The target is an FHA domain-containing protein from Variovorax.

Target sequence: MPRLIIMIGASQTKQIALGTETTIGRASGNDVVIDADQVSRLHAQISVGPAFVTIKDMGSRNGTFVNDARIDSQVLANGDNIRVGACEMRFLAGDQEYTQVEALRLMTVPGLLVDLDKLRGPAASAR

Starting antibody Fv, numbered sequentially along each chain: VH: QVQLQQPGSELVRPGASVKLSCKASGYSNILNYMHWVKQRPGQGLEWIGNINPLSGRTNYNEKFKRKATLTVDTSSNTAYMELSSLTSEDSAVYFCTVGRLAYWGQGTSVTVSS VL: DVVMTQTPLSLPVSLGDQASISCRSSQSPVDSDGLTFFHWYLQKPGQSPKLLIYKISNRFSGVPDRFSGSGSGTDFTLKISRVEAEDLGVYFCSQEYDDLVTFGGGTKLEIK

Backbone model:
């Protein structure tokens, strides 16, 4: 299952598995609740399809950003940064759970996820 | 596996207060509100309120706004509900629940007895 | 305030029967932002409620496909295609509207 790493404050992360549909917003009924005034009550939706994972802005006031670009609808790639309000998130295409230290470094070092995948993926198989 | 641990029972006197606990474990996605629900014997479910464990923001059912106080200790992943000025009407099972009411504790049975 | 009305209050059945439980809300579960927070629960004697159906029609993990939810506007229905002994208990609907949760009064599914 694909996953999100979500930054909590300055030094803590949380990780969630993405089901078929994940809603993001300020309303308490969302799957990912971001309780901040700059976040719309229904802000964004992530949909997991057979071939693609797609994020859609649901008509938010302040926008949904993927890799610093405001989007309406976009296919997510492994390691994409998602921003809603001040909340930073990282999309992971694989089912790998990371330690808190690894997750925090993945959120703060833009290229690190690709490097970790090389160490755990084909390089591990090539041994 | 999501687990919500609540004490089994509390016996309290009228006019006193009680502080109920709900400890969450195995729930890596505590980005949802933690909710509290009352159920008197043979009766339905009454929603008391919720708390965002990250921001501390609360929403209360107006009926309980002067009865219940919700807090959270994020270092221990424990939510608390304090019930004040207890009467026999407060004798009930009190559940905590998370994940948009998907995961429920076993409930604490509060008995208010003189 | 949102009022949730469940009917019937008691539903006696034989095992293998189809059962249908209705819930009517005084307020559409479509939130002011277009969100839909309408759910169904089963509570067995001495147990906590368990989620069956979320967002009107989605079965929660591990829920058998004999359970189905439907509805629109303010009228919602839970159906059980063939009642089994493990399905007996009290069914609750719930709605979340503007961050406030309301439960229906419950429907007891029991043996005739």
């Amino acid at each position: 299952m694909p996953r999100l790493i979500i930054m909590i404050g300055a030094s803590q992360t949380k990780q969630i598995a993405l089901g078929t549909e994940t809603t993001i917003g300020r309303a308490s009924g969302n799957d990912v609740v971001i309780d901040a005034d700059q976040v719309s009550r229904l802000h964004a939706q992530i949909s997991v399809g057979p071939a693609f994972v797609t994020i859609k802005d649901m008509g938010s006031r302040n926008g949904t950003f993927v890799n610093d670009a405001r989007i309406d609808s976009q296919v997510l790639a492994n390691g994409d940064n998602i921003r809603v309000g001040a909340c930073e998130m990282r999309f992971l295409a694989g089912d790998q759970e990371y330690t808190q230290v690894e997750a925090l470094r993945l959120m703060t070092v833009p290229g690190l996820l690709v490097d970790l995948d090389k160490l755990r993926g084909p390089a591990a198989s090539a041994r | 596996q999501v687990q919500l641990q609540q004490p089994g029972s509390e016996l309290v006197r009228p006019g006193a207060s009680v502080k109920l606990s709900c400890k969450a474990s195995g729930y890596s996605n505590i980005l949802n509100y933690m909710h509290w629900v009352k159920q008197r014997p043979g009766q339905g479910l009454e929603w008391i309120g919720n708390i965002n464990p990250l921001s501390g923001r609360t929403n209360y059912n107006e009926k309980f706004k002067r009865k219940a106080t919700l807090t959270v200790d994020t270092s221990s992943n424990t939510a608390y509900m304090e019930l004040s000025s207890l009467t026999s009407e407060d004798s009930a099972v009190y559940f905590c629940t998370v994940g948009r009411l998907a995961y429920w504790g076993q409930g604490t049975s509060v008995t208010v007895s003189s | 305030d949102v009022v949730m009305t469940q009917t019937p209050l008691s539903l006696p059945v034989s095992l293998g029967d189809q059962a249908s439980i209705s819930c009517r809300s005084s307020q559409s579960p479509v939130d002011s932002d277009g969100l839909t927070f309408f759910h169904w629960y089963l509570q067995k004697p001495g147990q906590s409620p368990k989620l069956l159906i979320y967002k009107i029609s989605n079965r929660f993990s591990g829920v058998p496909d004999r359970f189905s939810g439907s509805g629109s506007g303010t009228d919602f229905t839970l159906k059980i295609s063939r009642v089994e002994a493990e399905d007996l208990g009290v069914y609750f609907c719930s709605q979340e509207y503007d961050d406030l949760v309301t439960f229906g009064g419950g429907t007891k599914l029991e043996i005739k």

All structures and binding outcomes here are computer predictions, not measurements.

Trial 1 combines heavy N32→R, S55→Y and R57→N, and ranks far worse than the starting design, which remains the incumbent. Originally, heavy N32 hydrogen-bonds to the backbone of target D31, while heavy S55 and R57 hold target D35 by a hydrogen bond and a salt bridge. The variant cannot be placed reliably, so a lost grip on that carboxylate is only a possible cause.

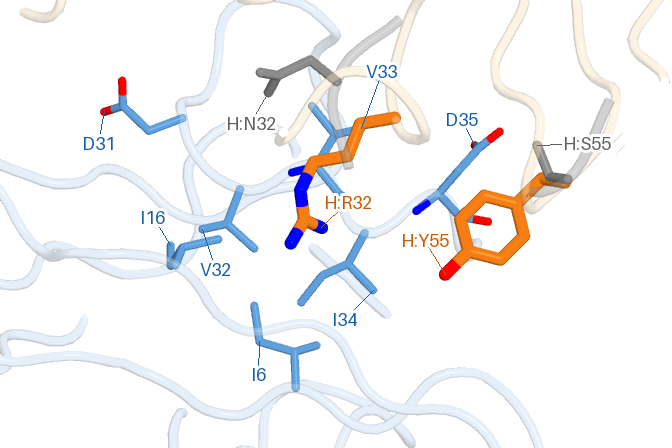
Heavy S55→Y and N32→R overlaid on the incumbent's pose near target D31 and D35, with old side chains gray, new ones orange and target residues blue. Here and below, any dashes link polar atoms that lie close in one sampled model; a bond that most other predictions lack is treated as absent in the text.

Trial 2, heavy N32→Q, Y33→T and R100→K, is predicted to bind far worse. In the incumbent, heavy Y33 lies against target S28 and V33, and heavy R100 pairs with target D31. Threonine probably cannot cover the same surface as the ring, but no trustworthy structure emerges to show this.

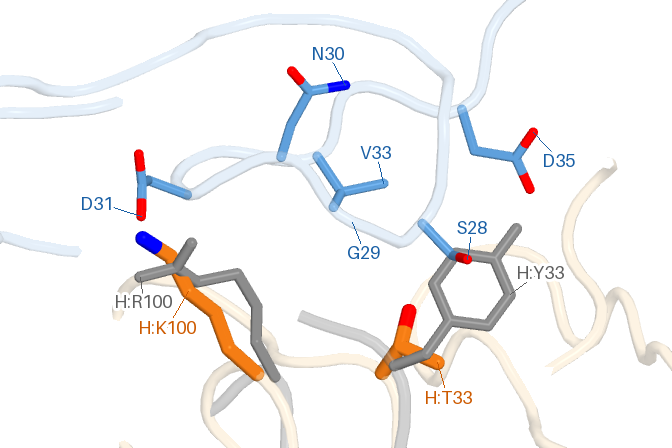
Heavy R100→K and Y33→T overlaid on the incumbent's pose near target S28, D31 and V33.

Trial 3 pairs heavy I30→W with light D99→Q and comes out far behind in the prediction. Heavy I30 rests on target K14, while light D99 hydrogen-bonds to target S28 and forms a salt bridge with target R41. The new pose is uncertain, though neutral glutamine cannot keep that bridge.

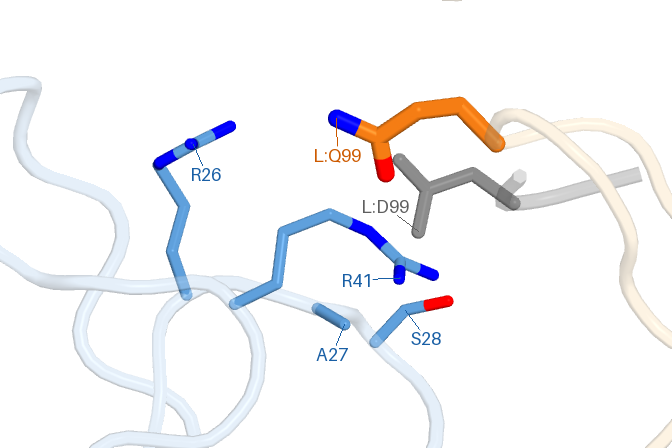
Light D99→Q beside target S28 and R41.

Trial 4, heavy L31→F alone, ranks better and becomes the incumbent. Leucine touches target I6 and I16 and makes a backbone hydrogen bond with target V33; phenylalanine instead touches target I6 and I8. The ring plausibly suits this hydrophobic strand surface. New hydrogen bonds, from heavy N52 to target D35 and light N58 to target E21, may also contribute.

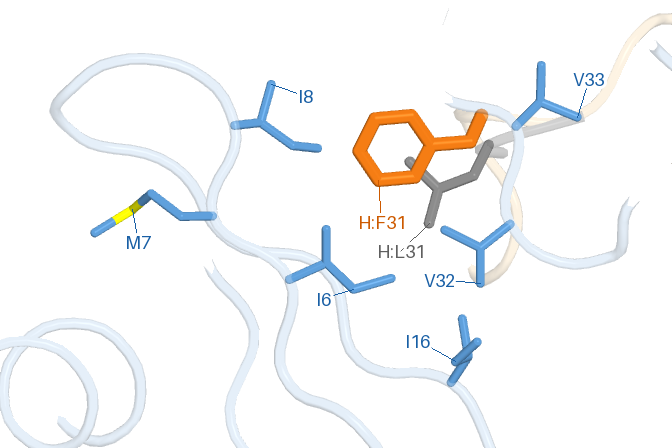
Heavy L31→F among target I6, I8 and I16.

In trial 5, heavy N32→Q with light D33→E and E96→N leaves the ranking about level, and the incumbent stays. Heavy Q32 settles against target D31, which asparagine only grazes. However, light E33 loses the salt bridge to target R41, and light N96 keeps a hydrogen bond to target S28 but not G29. Gains and losses may cancel.

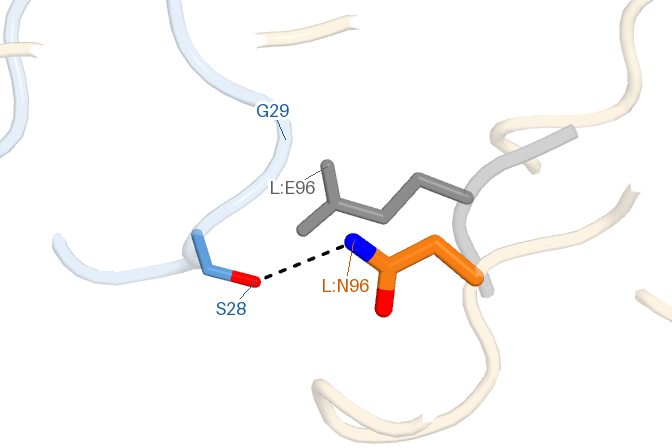
Light E96→N beside target S28 and G29.

Trial 6 makes heavy Y33→H with light Y54→V and D99→N, and the modelled interaction gets much weaker. The mutations shrink the ring on target S28 and V33, replace a framework tyrosine bonded to the backbone of target T20, and neutralize a partner of target R41. Any could matter, and the new contacts are unresolved.

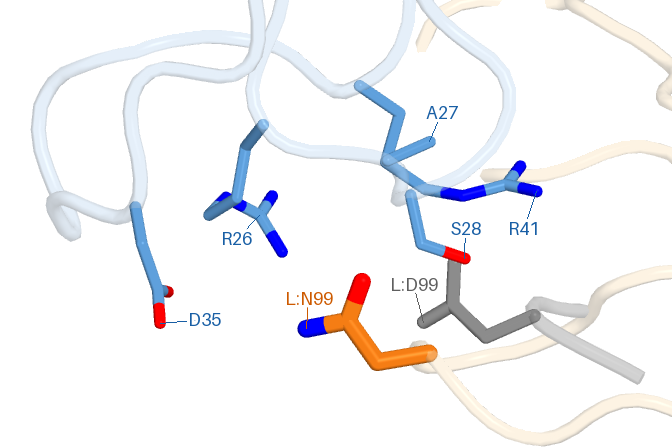
Light D99→N near target S28 and R41.

Trial 7, heavy T58→I with light D33→E and E96→N, is expected to hurt. Neither residue at heavy 58 holds a lasting contact. Light E33 meets target M58 in place of the bridge to target R41, and light N96 again lacks the bond to target G29. Light D98 picks up target R41, apparently without making up the loss.

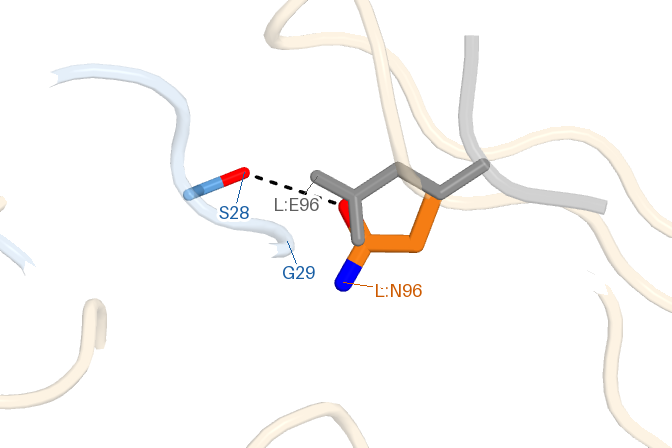
Light E96→N with target S28 and G29.

Trial 8 joins heavy N32→Q and R100→K with light E96→N; it is predicted to bind better, and all three carry forward. Heavy Q32 rests against target D31, heavy K100 preserves the salt bridge to it, and light N96 still bonds to target S28. Light K55 switches its bridge from target D31 to E21. Glutamine's longer reach may help, but this trial cannot divide the credit.

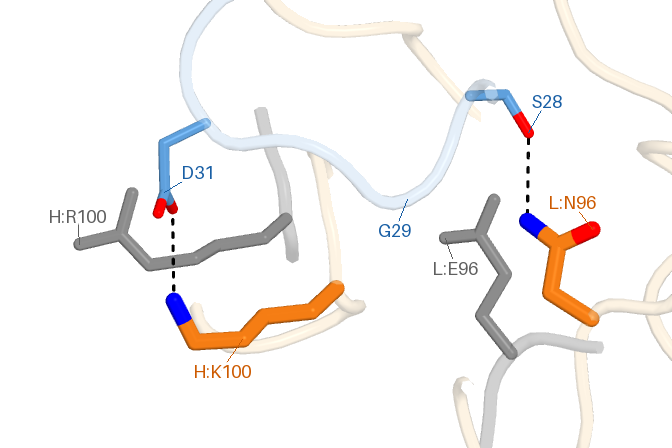
Light E96→N and heavy R100→K near target S28, G29 and D31.

Trial 9, heavy S28→N and F31→T with light D99→T, ranks far worse. In the incumbent, heavy S28 only skims the target, but heavy F31 now touches target I6, I8, K14, I16 and V32, and light D99 holds target S28 and R41. The two threonines are the likelier causes, although there is no dependable pose to inspect.

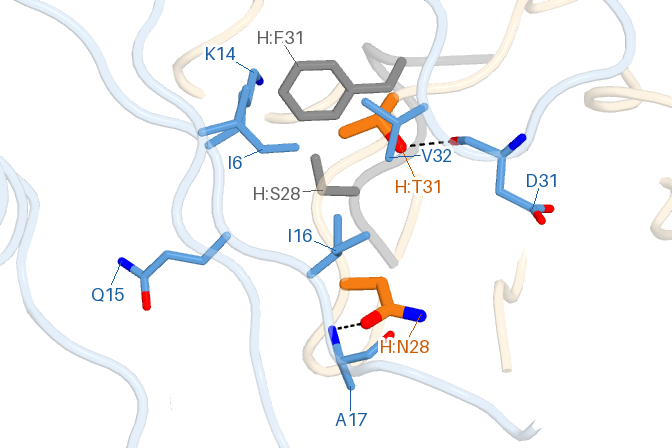
Heavy F31→T and S28→N near target I6, K14, Q15 and I16.

Trial 10 makes heavy F31→V, with essentially no change in predicted binding, so phenylalanine stays. Valine gives up target I8 and I16 but keeps target I6, K14 and V32, along with the incumbent's backbone bond to target V33. A ring therefore seems dispensable in this background, and size alone does not explain phenylalanine's earlier advantage over leucine.

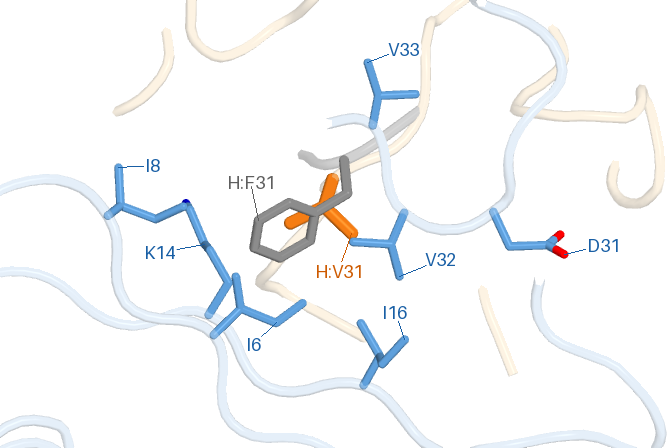
Heavy F31→V among target I6, I8, K14, I16 and V32.

With heavy S55→Y in trial 11, the modelled interaction gets weaker. Serine hydrogen-bonds to target D35, whereas tyrosine lies against target I34 and D35 without that bond. Its hydroxyl probably sits too far out to serve the carboxylate, and the added surface does not seem to compensate.

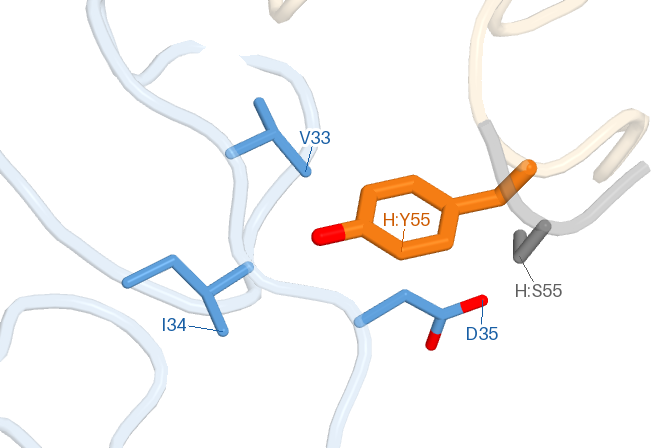
Heavy S55→Y beside target I34 and D35.

Trial 12, heavy R57→H with light D33→N, comes out behind in the prediction. Histidine, shorter and mostly neutral, still touches target D35 but loses the salt bridge. Light N33 meets target M58, where aspartate only brushes target R41 and L42. Links from light K55 to target E21 and light N96 to target S28 also vanish, so the cost may be shared.

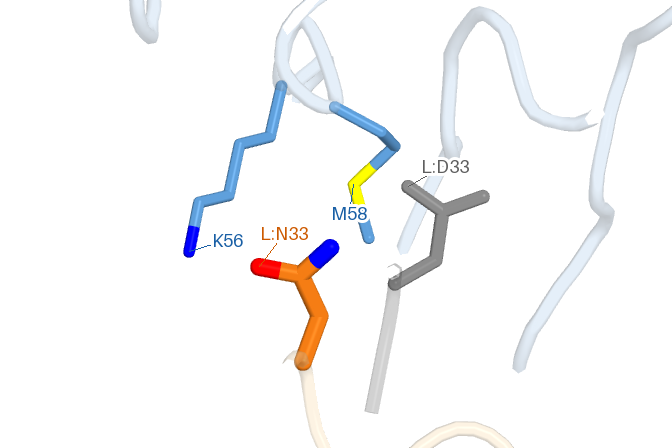
Light D33→N near target K56 and M58, with the incumbent overlaid on the new pose.

Trial 13 introduces heavy Y27→D and S28→T, which together are expected to help and enter the incumbent. Tyrosine's faint contact with target A17 disappears, and threonine grazes target Q15 and I16 rather than K14 and Q15. These marginal contacts do not explain the gain.

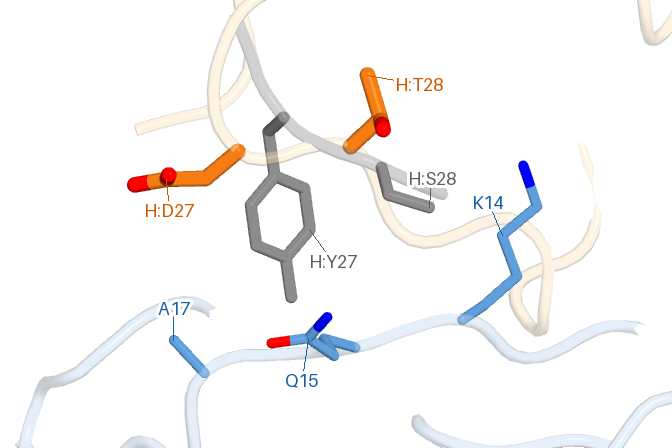
Heavy Y27→D and S28→T near target K14, Q15 and A17.

Trial 14, heavy I30→W with light F37→Y and D99→N, is predicted to bind far worse. Heavy W30 loses hold of target K14, and light Y37 gains a hydrogen bond to target N30 while leaving target A27. Light N99 keeps its bonds to target S28 but not the bridge to target R41, which light D98 takes up. Light K55 also releases target E21 and Q45, so no single cause stands out.

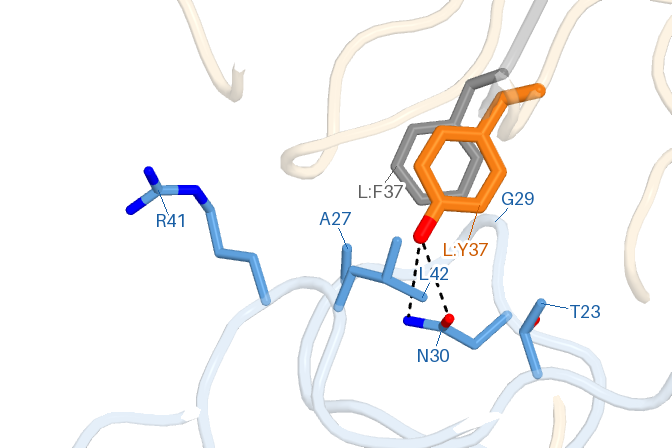
Light F37→Y beside target A27, G29 and N30.

Light D33→E and I56→V make trial 15 rank worse. Light 33 only skirts the loop around target L42 with either side chain, and light 56 stays out of steady contact. Heavy N50 even gains a bond to target S28, so the contacts leave the decline unexplained.

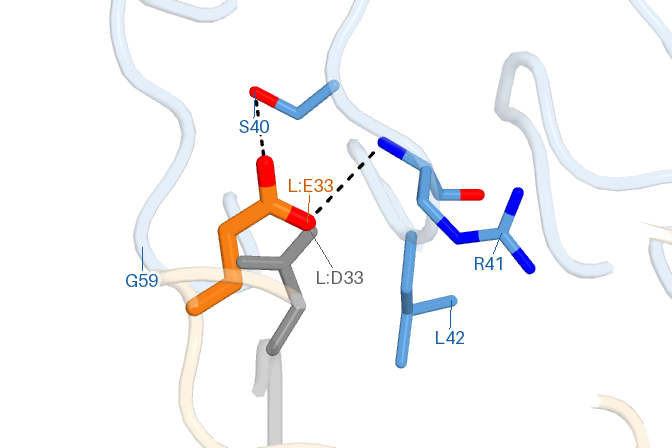
Light D33→E near target S40, R41 and L42, with the incumbent overlaid on the new pose.

Trial 16, the reversion heavy Q32→N, comes out far behind in the prediction. The shorter amide hardly reaches target D31, and neighboring heavy N29 and I30 lose their packing against target I16 and K14, respectively. New polar contacts elsewhere do not rescue it. This isolated mutation suggests that glutamine's extra methylene helps seat the whole CDR-H1 loop.

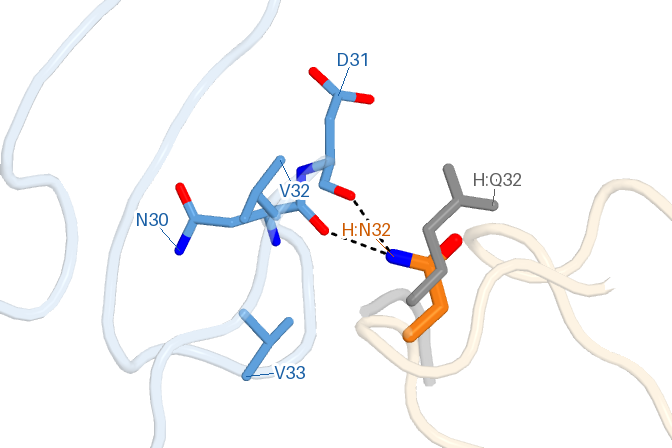
Heavy Q32→N beside target N30, D31 and V33.

The best design is the incumbent from trial 13, which ranks far better than the start and has a confidently predicted interface. It carries heavy Y27→D, S28→T, L31→F, N32→Q and R100→K, plus light E96→N.

Final sequence: VH: QVQLQQPGSELVRPGASVKLSCKASGDTNIFQYMHWVKQRPGQGLEWIGNINPLSGRTNYNEKFKRKATLTVDTSSNTAYMELSSLTSEDSAVYFCTVGKLAYWGQGTSVTVSS VL: DVVMTQTPLSLPVSLGDQASISCRSSQSPVDSDGLTFFHWYLQKPGQSPKLLIYKISNRFSGVPDRFSGSGSGTDFTLKISRVEAEDLGVYFCSQNYDDLVTFGGGTKLEIK

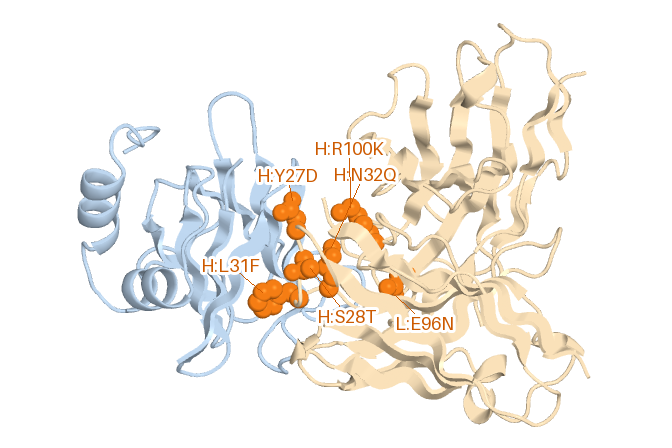
The final complex, with the target pale blue, the binder pale orange and the mutated side chains as orange spheres.

The predictions favor a CDR-H1 loop seated closely on this target, with a hydrophobic residue at heavy 31, phenylalanine or valine, against target I6 and V32, and glutamine at heavy 32 reaching target D31. They also favor heavy D27 and T28 as a pair, for unclear reasons.

Around that loop, the favored design matches the target's charges. Heavy K100 meets target D31, heavy R57 and the small hydroxyl residue S55 meet target D35, light K55 meets target E21, and light D31 and D99 meet target R41. Aromatic heavy Y33 and light F37 cover the loop around target S28, to which light N96 and D99 hydrogen-bond.

The clearest things to avoid are shortening heavy Q32 and putting a bulky ring at heavy 55. Neutralizing light D99 or heavy R57, shrinking heavy Y33 and placing tryptophan at heavy 30 also accompany weaker predicted binding, though only in combination with other mutations.